A tryptophan on a helix, with a histidine one turn away, is the landmark of this site on the DUF3145 domain-containing protein from Mycetocola.

Target sequence: MVFIHSAPRAFRAHIEWAVGGVIGHALGLDWSEQPVQRGALRAEFSWTAPPGTGARLATALHAWDQMRFEVTEDAAAGLDGHRWMYTPDQGMHSAQTDTGGNVVVSENRVRLALAEAIDQPHQLHERMEQLLGTSWDLELDVFRGASEAGPVTWLHRVG

Starting minibinder, 74 residues: GAKERRLRSLRRQLRSAKDHLRNARAEYADLKRRADDEGDLDAAEDARLVRMVIDFLIGHIPNLKRAIARARAS

The two are predicted to dock like this:
């Protein structure tokens, strides 16, 4: 599944070209206005393709700045799920996911965060939030909520 | 075999990238003309964004050519 939460209008055809190159056929996306950001568009789509296609999609969409997107690849028999999130302020977040779509943080990543924060305990909280993708979710939730509420309603909502 | 399928895929990708670059350059020229001749500030911003796509494709095409060369040599 791909969610393009925010993209400039000028990128429409180029995003379609880049995604089509990964999927292996031409496609048109169903673009709509993103009410949170004037001049920005949103789109979403899913695909049927071999495992690893999600990583290729995230890489293709990451080629240009000014985008906010999320790519999810569900867990399958013998293969882990994955999630990629990109925002201009945070950059790229990627993590393994379980069958429920929850972010999975490996023991080694937790141990590394503890070791890196040993002299700076304040940094541990921030490092854990980075591992979980909290800052990315907080930013993207603004865009997710506006899309569900419709263009007019977001102007009166908190956050 | 596998080599031939990979070469076919890479050559298709190269043609597609060249076609897209041609289209992006035509789009850029139109936007630049509107920005310069009509003072269209939205077209000027769009031209700037399309320029980023053009720059990406200019770098991407040589990478595809190198990948084709490597695949032929393997």
């Amino acid at each position: 599944m791909v969610f393009i939460h925010s993209a400039p209008r000028a990128f429409r055809a180029h995003i379609e070209w880049a995604v089509g190159g990964v999927i292996g056929h031409a496609l048109g996306l169903d673009w709509s206005e993103q009410p949170v950001q004037r001049g920005a568009l949103r789109a979403e789509f899913s695909w049927t393709a071999p495992p690893g296609t999600g990583a290729r999609l995230a890489t293709a969409l990451h080629a240009w700045d000014q985008m906010r997107f999320e790519v999810t690849e569900d867990a399958a028999a013998g293969l882990d799920g994955h999630r990629w999130m990109y925002t201009p302020d945070q950059g790229m977040h990627s993590a393994q996911t379980d069958t429920g779509g929850n972010v999975v943080v490996s023991e080694n990543r937790v141990r590394l965060a503890l070791a890196e924060a040993i002299d700076q305990p304040h940094q541990l909280h921030e490092r854990m939030e980075q591992l979980l993708g909290t800052s990315w979710d907080l930013e993207l939730d603004v865009f997710r909520g506006a899309s569900e509420a419709g263009p007019v309603t977001w102007l009166h909502r908190v956050g | 075999g596998a080599k031939e399928r990979r070469l076919r895929s890479l050559r298709r990708q190269l043609r597609s990238a060249k076609d897209h670059l041609r289209n992006a350059r035509a789009e850029y020229a139109d936007l630049k003309r509107r920005a310069d001749d009509e003072g269209d500030l939205d077209a000027a911003e769009d031209a700037r964004l399309v320029r980023m796509v053009i720059d990406f494709l200019i770098g991407h095409i040589p990478n595809l050519k190198r990948a084709i060369a490597r695949a032929r040599a393997s």

All structures and binding effects here were computed, and only experiments could confirm them.

The binder's first helix met target Trp17 and His14, while its second ran from target Pro8, Ala10 and Phe11 toward Trp17, Ala63 and Trp64. Each variant was made from and compared with the reference, the best design up to that point.

The first variant combined His20Asp and Leu49Phe. Binder His20 had hydrogen-bonded to target His14 and rested against it and Trp17, while Leu49 covered target Pro8, Ala10 and Phe11. Predicted binding was greatly reduced. No reliable complex emerged, perhaps through loss of the histidine ring, crowding at position 49, or both.

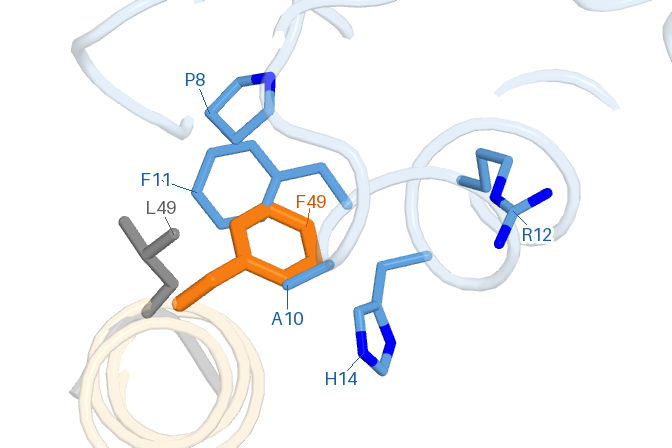
Leu49Phe is overlaid on the reference pose, with the old side chain gray, the new one orange, and target residues including Pro8, Ala10 and Phe11 blue. Here and below, any dashes link polar atoms that lie close in one sampled model; some don't hold up in repeat predictions, and the text doesn't count them.

Ala17Ile and Asp46Asn changed a binder alanine that grazed target Trp17 and an aspartate lying against target Ala10. This variant was inferior by the score. Ile17 pressed on the tryptophan and Asn46 still met Ala10, but binder Phe56 lost its contact with Trp17. The isoleucine may have competed for that ring, or the lost charge may have mattered.

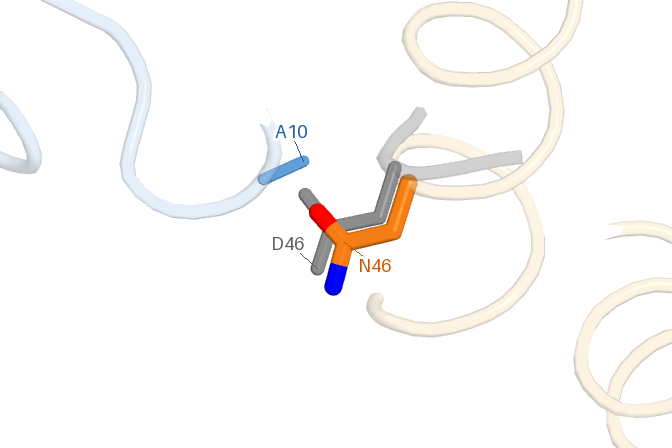
Asp46Asn is shown beside target Ala10.

Arg12Leu, at a binder position with no consistent partner, came with Val53His, whose valine had nestled among target Phe11, His14 and Trp64. Computed binding went down sharply, and the binder could not be placed with confidence. A larger, polar ring probably suited that aromatic hollow poorly.

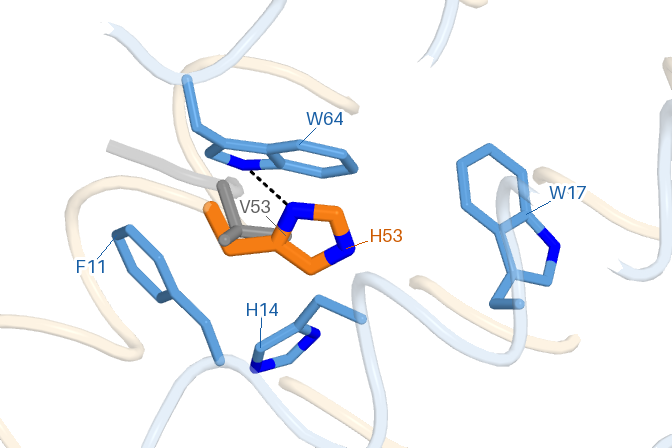
Val53His is shown among target Phe11, His14, Trp17 and Trp64.

Val53His was then paired with Asp46Leu, which replaced the aspartate against target Ala10. Predicted binding was much weaker, with no dependable pose. The shared histidine was the natural suspect, although it was never tested alone.

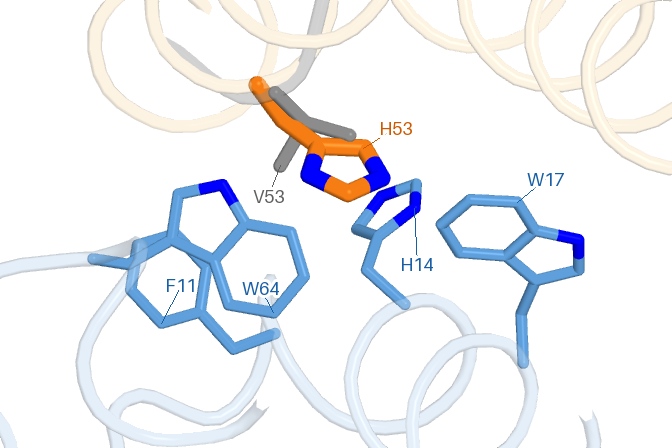
Val53His is superimposed on the reference pose near target Phe11, His14, Trp17 and Trp64.

Ala17Met and Leu57Arg altered two binder neighbours of target Trp17, the alanine touching it lightly and the leucine more fully. The pair was predicted to be very harmful. Both new side chains reached the tryptophan, yet binder Phe56 again lost it. Crowding, or a charge in a nonpolar setting, could account for this.

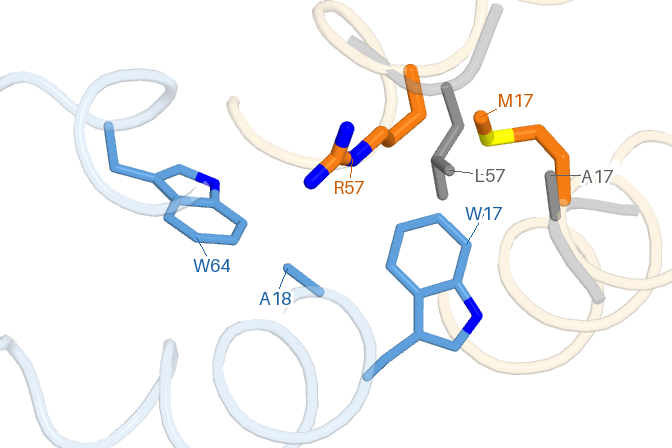
Leu57Arg and Ala17Met appear with target Trp17, Ala18 and Trp64.

Leu57Glu replaced the same leucine on target Trp17, alongside Arg12Leu outside the steady contacts. The variant was far inferior by the score, and its placement was uncertain. Both charged replacements at position 57 had now accompanied large losses, suggesting a need for a hydrophobic residue there.

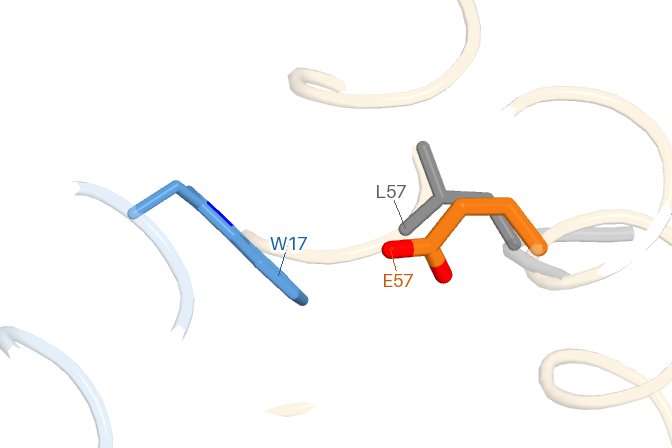
Leu57Glu is drawn next to target Trp17.

Glu27Pro and Val53Thr changed a glutamate hydrogen-bonded to target His14 and the valine in the aromatic hollow. Computed binding went down steeply, leaving no trustworthy pose. Proline may have distorted the first helix, while threonine, though shaped like valine, brought a hydroxyl that would be costly to bury.

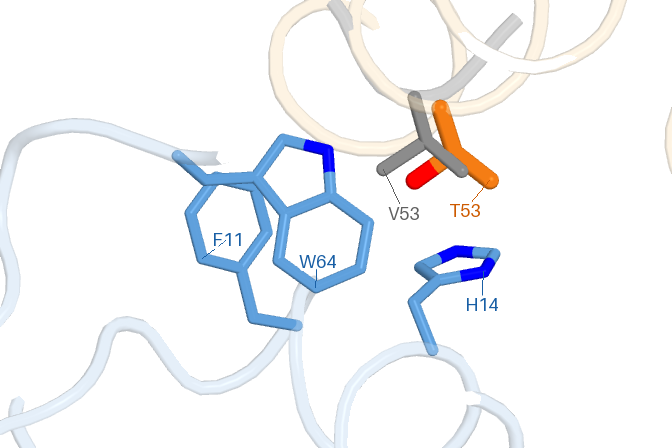
Val53Thr is overlaid on the reference pose with target Phe11, His14 and Trp64.

Next came Ser16Pro and Met52Glu. The serine had hydrogen-bonded to target Trp17, and the methionine had skimmed target Trp64 and Asp65. Predicted binding was reduced. Pro16 only brushed Trp17, and Glu52 only brushed target Phe11 and Gln66. Binder Ala17 and His60 gained contact with Trp17, as did binder His20 with target Ala13, but the bond from binder Glu27 to His14 disappeared. The added packing apparently did not repay the lost hydrogen bonds.

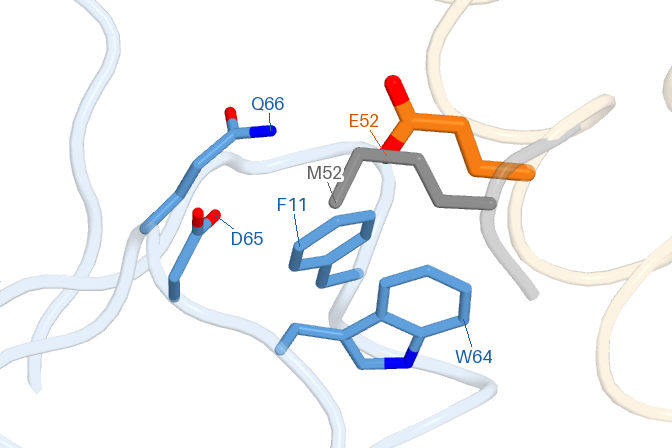
Met52Glu is shown with target Phe11, Trp64, Asp65 and Gln66.

His20Thr and Phe56Met replaced two binder rings, the first against target His14 and Trp17, the second against target Trp17 and Ala63. Together they were predicted to be strongly harmful. No convincing complex was modelled, plausibly because both rings had helped enclose the tryptophan.

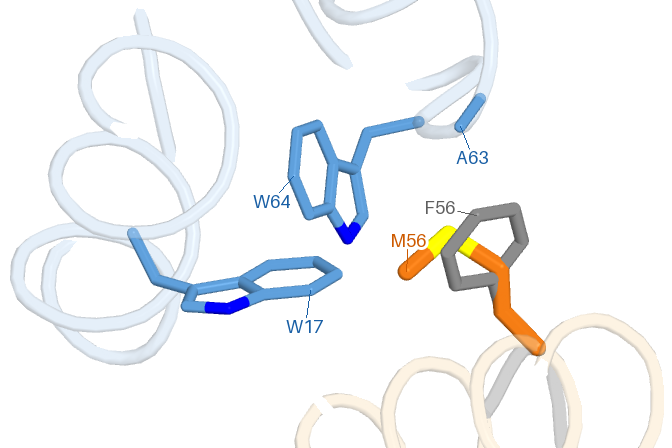
Phe56Met appears beside target Trp17, Ala63 and Trp64.

Arg12Ile and Phe56Ile exchanged the binder's unengaged arginine and the phenylalanine spanning target Trp17 and Ala63. Predicted binding was weaker. Ile56 touched target Ala63 and Trp64 but not Trp17, although binder Ala17 gained contact there. A shorter, branched side chain seemed unable to bridge the gap.

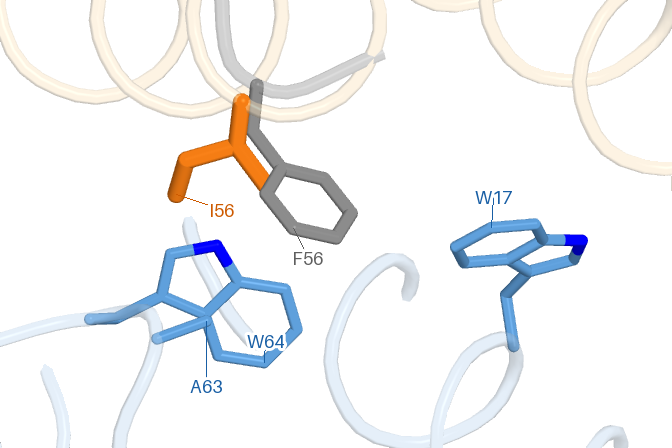
Phe56Ile is drawn with target Trp17, Ala63 and Trp64.

Ala24Asp and Phe56Asp changed an alanine at the edge of target His14 and the same bridging phenylalanine. This variant was far inferior by the score and had no reliable pose. Burying carboxylates against a largely aromatic surface was a likely cost.

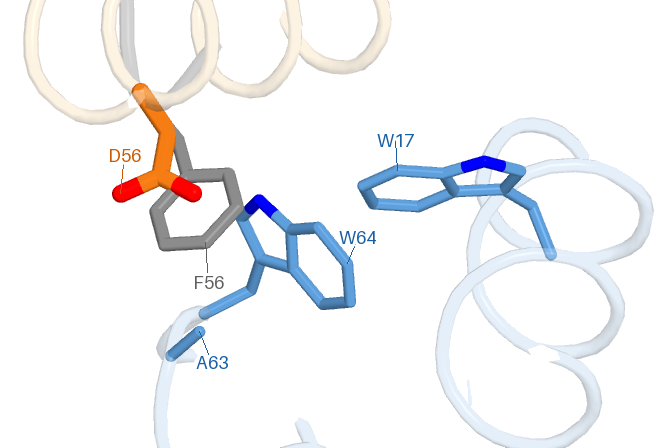
Phe56Asp is superimposed on the reference pose beside target Trp17, Ala63 and Trp64.

His20Phe and Leu49Trp revisited the histidine bonded to target His14 and the leucine over target Pro8, Ala10 and Phe11. Computed binding went far down, and the binder's position was unresolved. Phenylalanine's side chain cannot hydrogen-bond as histidine's does, and tryptophan, like phenylalanine earlier, may have been too large at position 49.

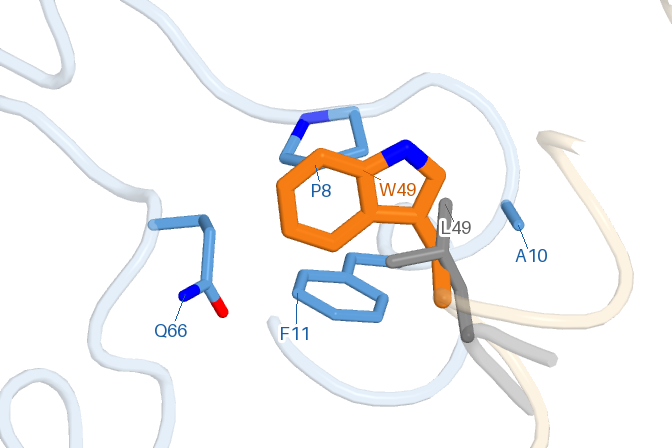
Leu49Trp is shown against target Pro8, Ala10, Phe11 and Gln66.

Ser16Gln and Asp46Glu lengthened the side chains that bonded to target Trp17 and lay on target Ala10, respectively. Predicted binding was greatly reduced, with no credible pose. Since polarity and charge were preserved, length probably mattered at one or both positions.

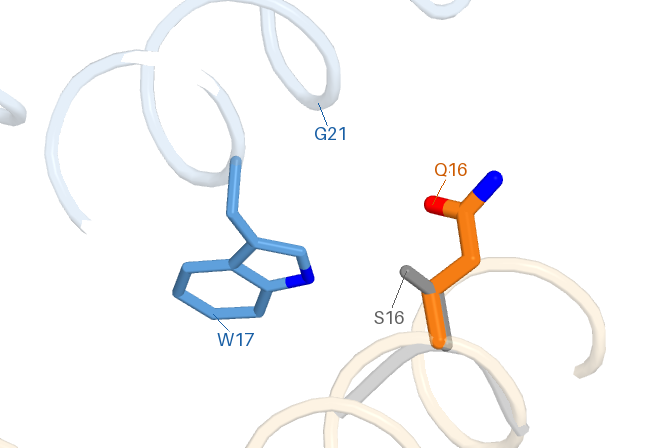
Ser16Gln is overlaid on the reference pose near target Trp17 and Gly21.

Phe56Trp and Pro62Ala changed the ring between target Trp17 and Ala63 and a second-helix proline with no lasting target contact. Predicted binding was improved, and this variant became the reference. Trp56 kept both partners and added target Trp64, while binder Ala17 settled against Trp17. The broader ring may have filled the space better, and removing proline may have steadied the helix; the two effects were not separated.

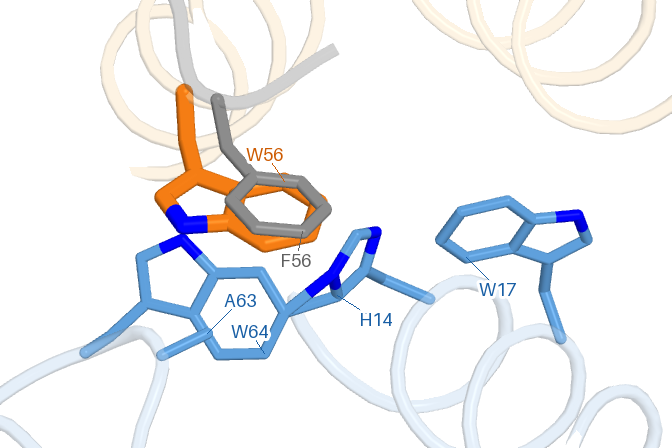
Phe56Trp appears among target His14, Trp17, Ala63 and Trp64.

On that background, Leu41Pro and Leu49His replaced one leucine without a regular partner and another covering target Pro8, Ala10 and Phe11. The pair was predicted to be harmless but brought no clear gain, so the reference stayed. His49 retained Pro8 and Phe11 but lost Ala10, and binder Asp42 gained contact with target Arg9. These changes may have roughly cancelled.

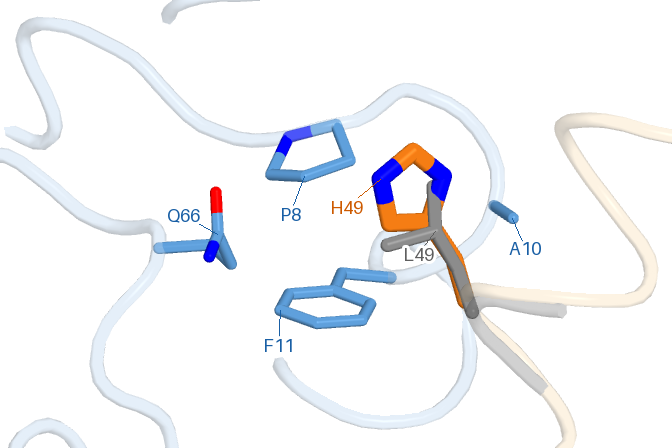
Leu49His is drawn with target Pro8, Ala10, Phe11 and Gln66.

Glu27Tyr was then combined with Leu49His. In the current reference the glutamate only grazed target Ala10, while the leucine still covered target Pro8, Ala10 and Phe11. Computed binding went up, and both mutations were carried forward. His49 again met Pro8 and Phe11, binder Asp42 reached target Arg9, and binder Met52 gained target Phe11. Tyr27 itself scarcely reached Ala10, so its contacts did not explain the gain. It may have acted indirectly, or the earlier Leu41Pro may have masked a benefit of His49.

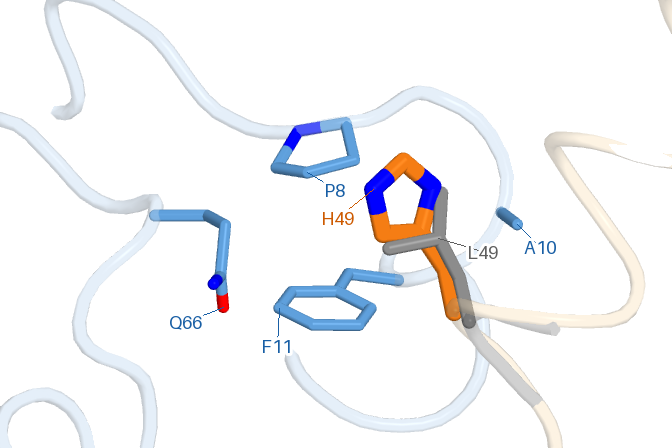
Leu49His is shown facing target Pro8, Ala10, Phe11 and Gln66.

Ser16Asp and Ala17Glu changed adjacent binder residues, one hydrogen-bonded to target Trp17 and the other resting on it. Predicted binding was much weaker, and no pose could be trusted. Two negative charges were probably poorly accommodated beside the indole ring.

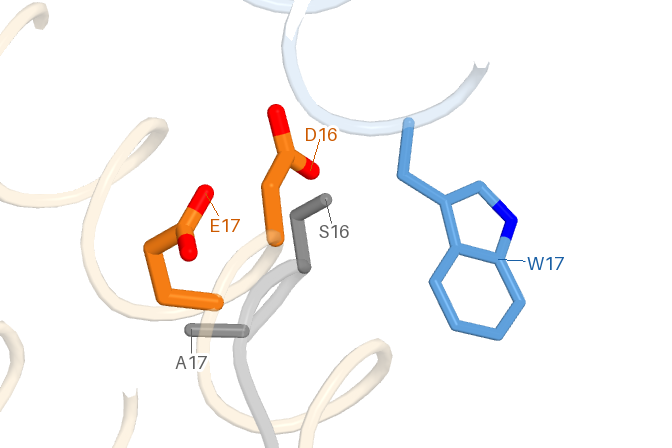
Ser16Asp and Ala17Glu appear next to target Trp17.

The best design carried Glu27Tyr, Leu49His, Phe56Trp and Pro62Ala, and was far superior to the start by the score.

Final sequence: GAKERRLRSLRRQLRSAKDHLRNARAYYADLKRRADDEGDLDAAEDARHVRMVIDWLIGHIANLKRAIARARAS

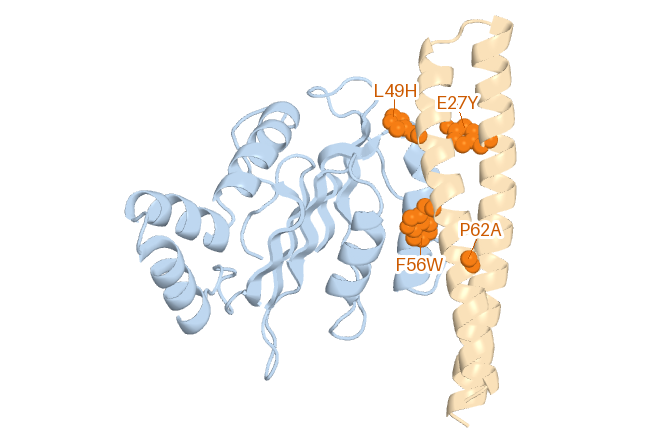
The whole final complex is shown with the target pale blue, the binder pale orange, and side chains that differ from the start as orange spheres.

In this confidently modelled complex, the predictions favored enclosing target Trp17 and His14. That meant a small hydrogen-bonding serine at binder position 16, a small alanine at 17, a histidine at 20 to bond with His14, a broad aromatic ring at 56 that also reached target Ala63, and a hydrophobic leucine at 57. Around target Phe11 they favored a compact, nonpolar Val53, flanked by Met52 and a medium-sized residue such as His49. Acidic residues suited the edge of the site, where binder Asp42 and Asp46 formed salt bridges with target Arg9, and binder Asp42 and Glu45 with target Arg38.

The predictions disfavored new charges around Trp17, polar residues at position 53, large aromatic rings at 49, bulkier residues at 17, loss of the histidine at 20 or the ring at 56, and prolines along the first helix's binding face. Because mutations always came in pairs, each single-position preference remained an inference.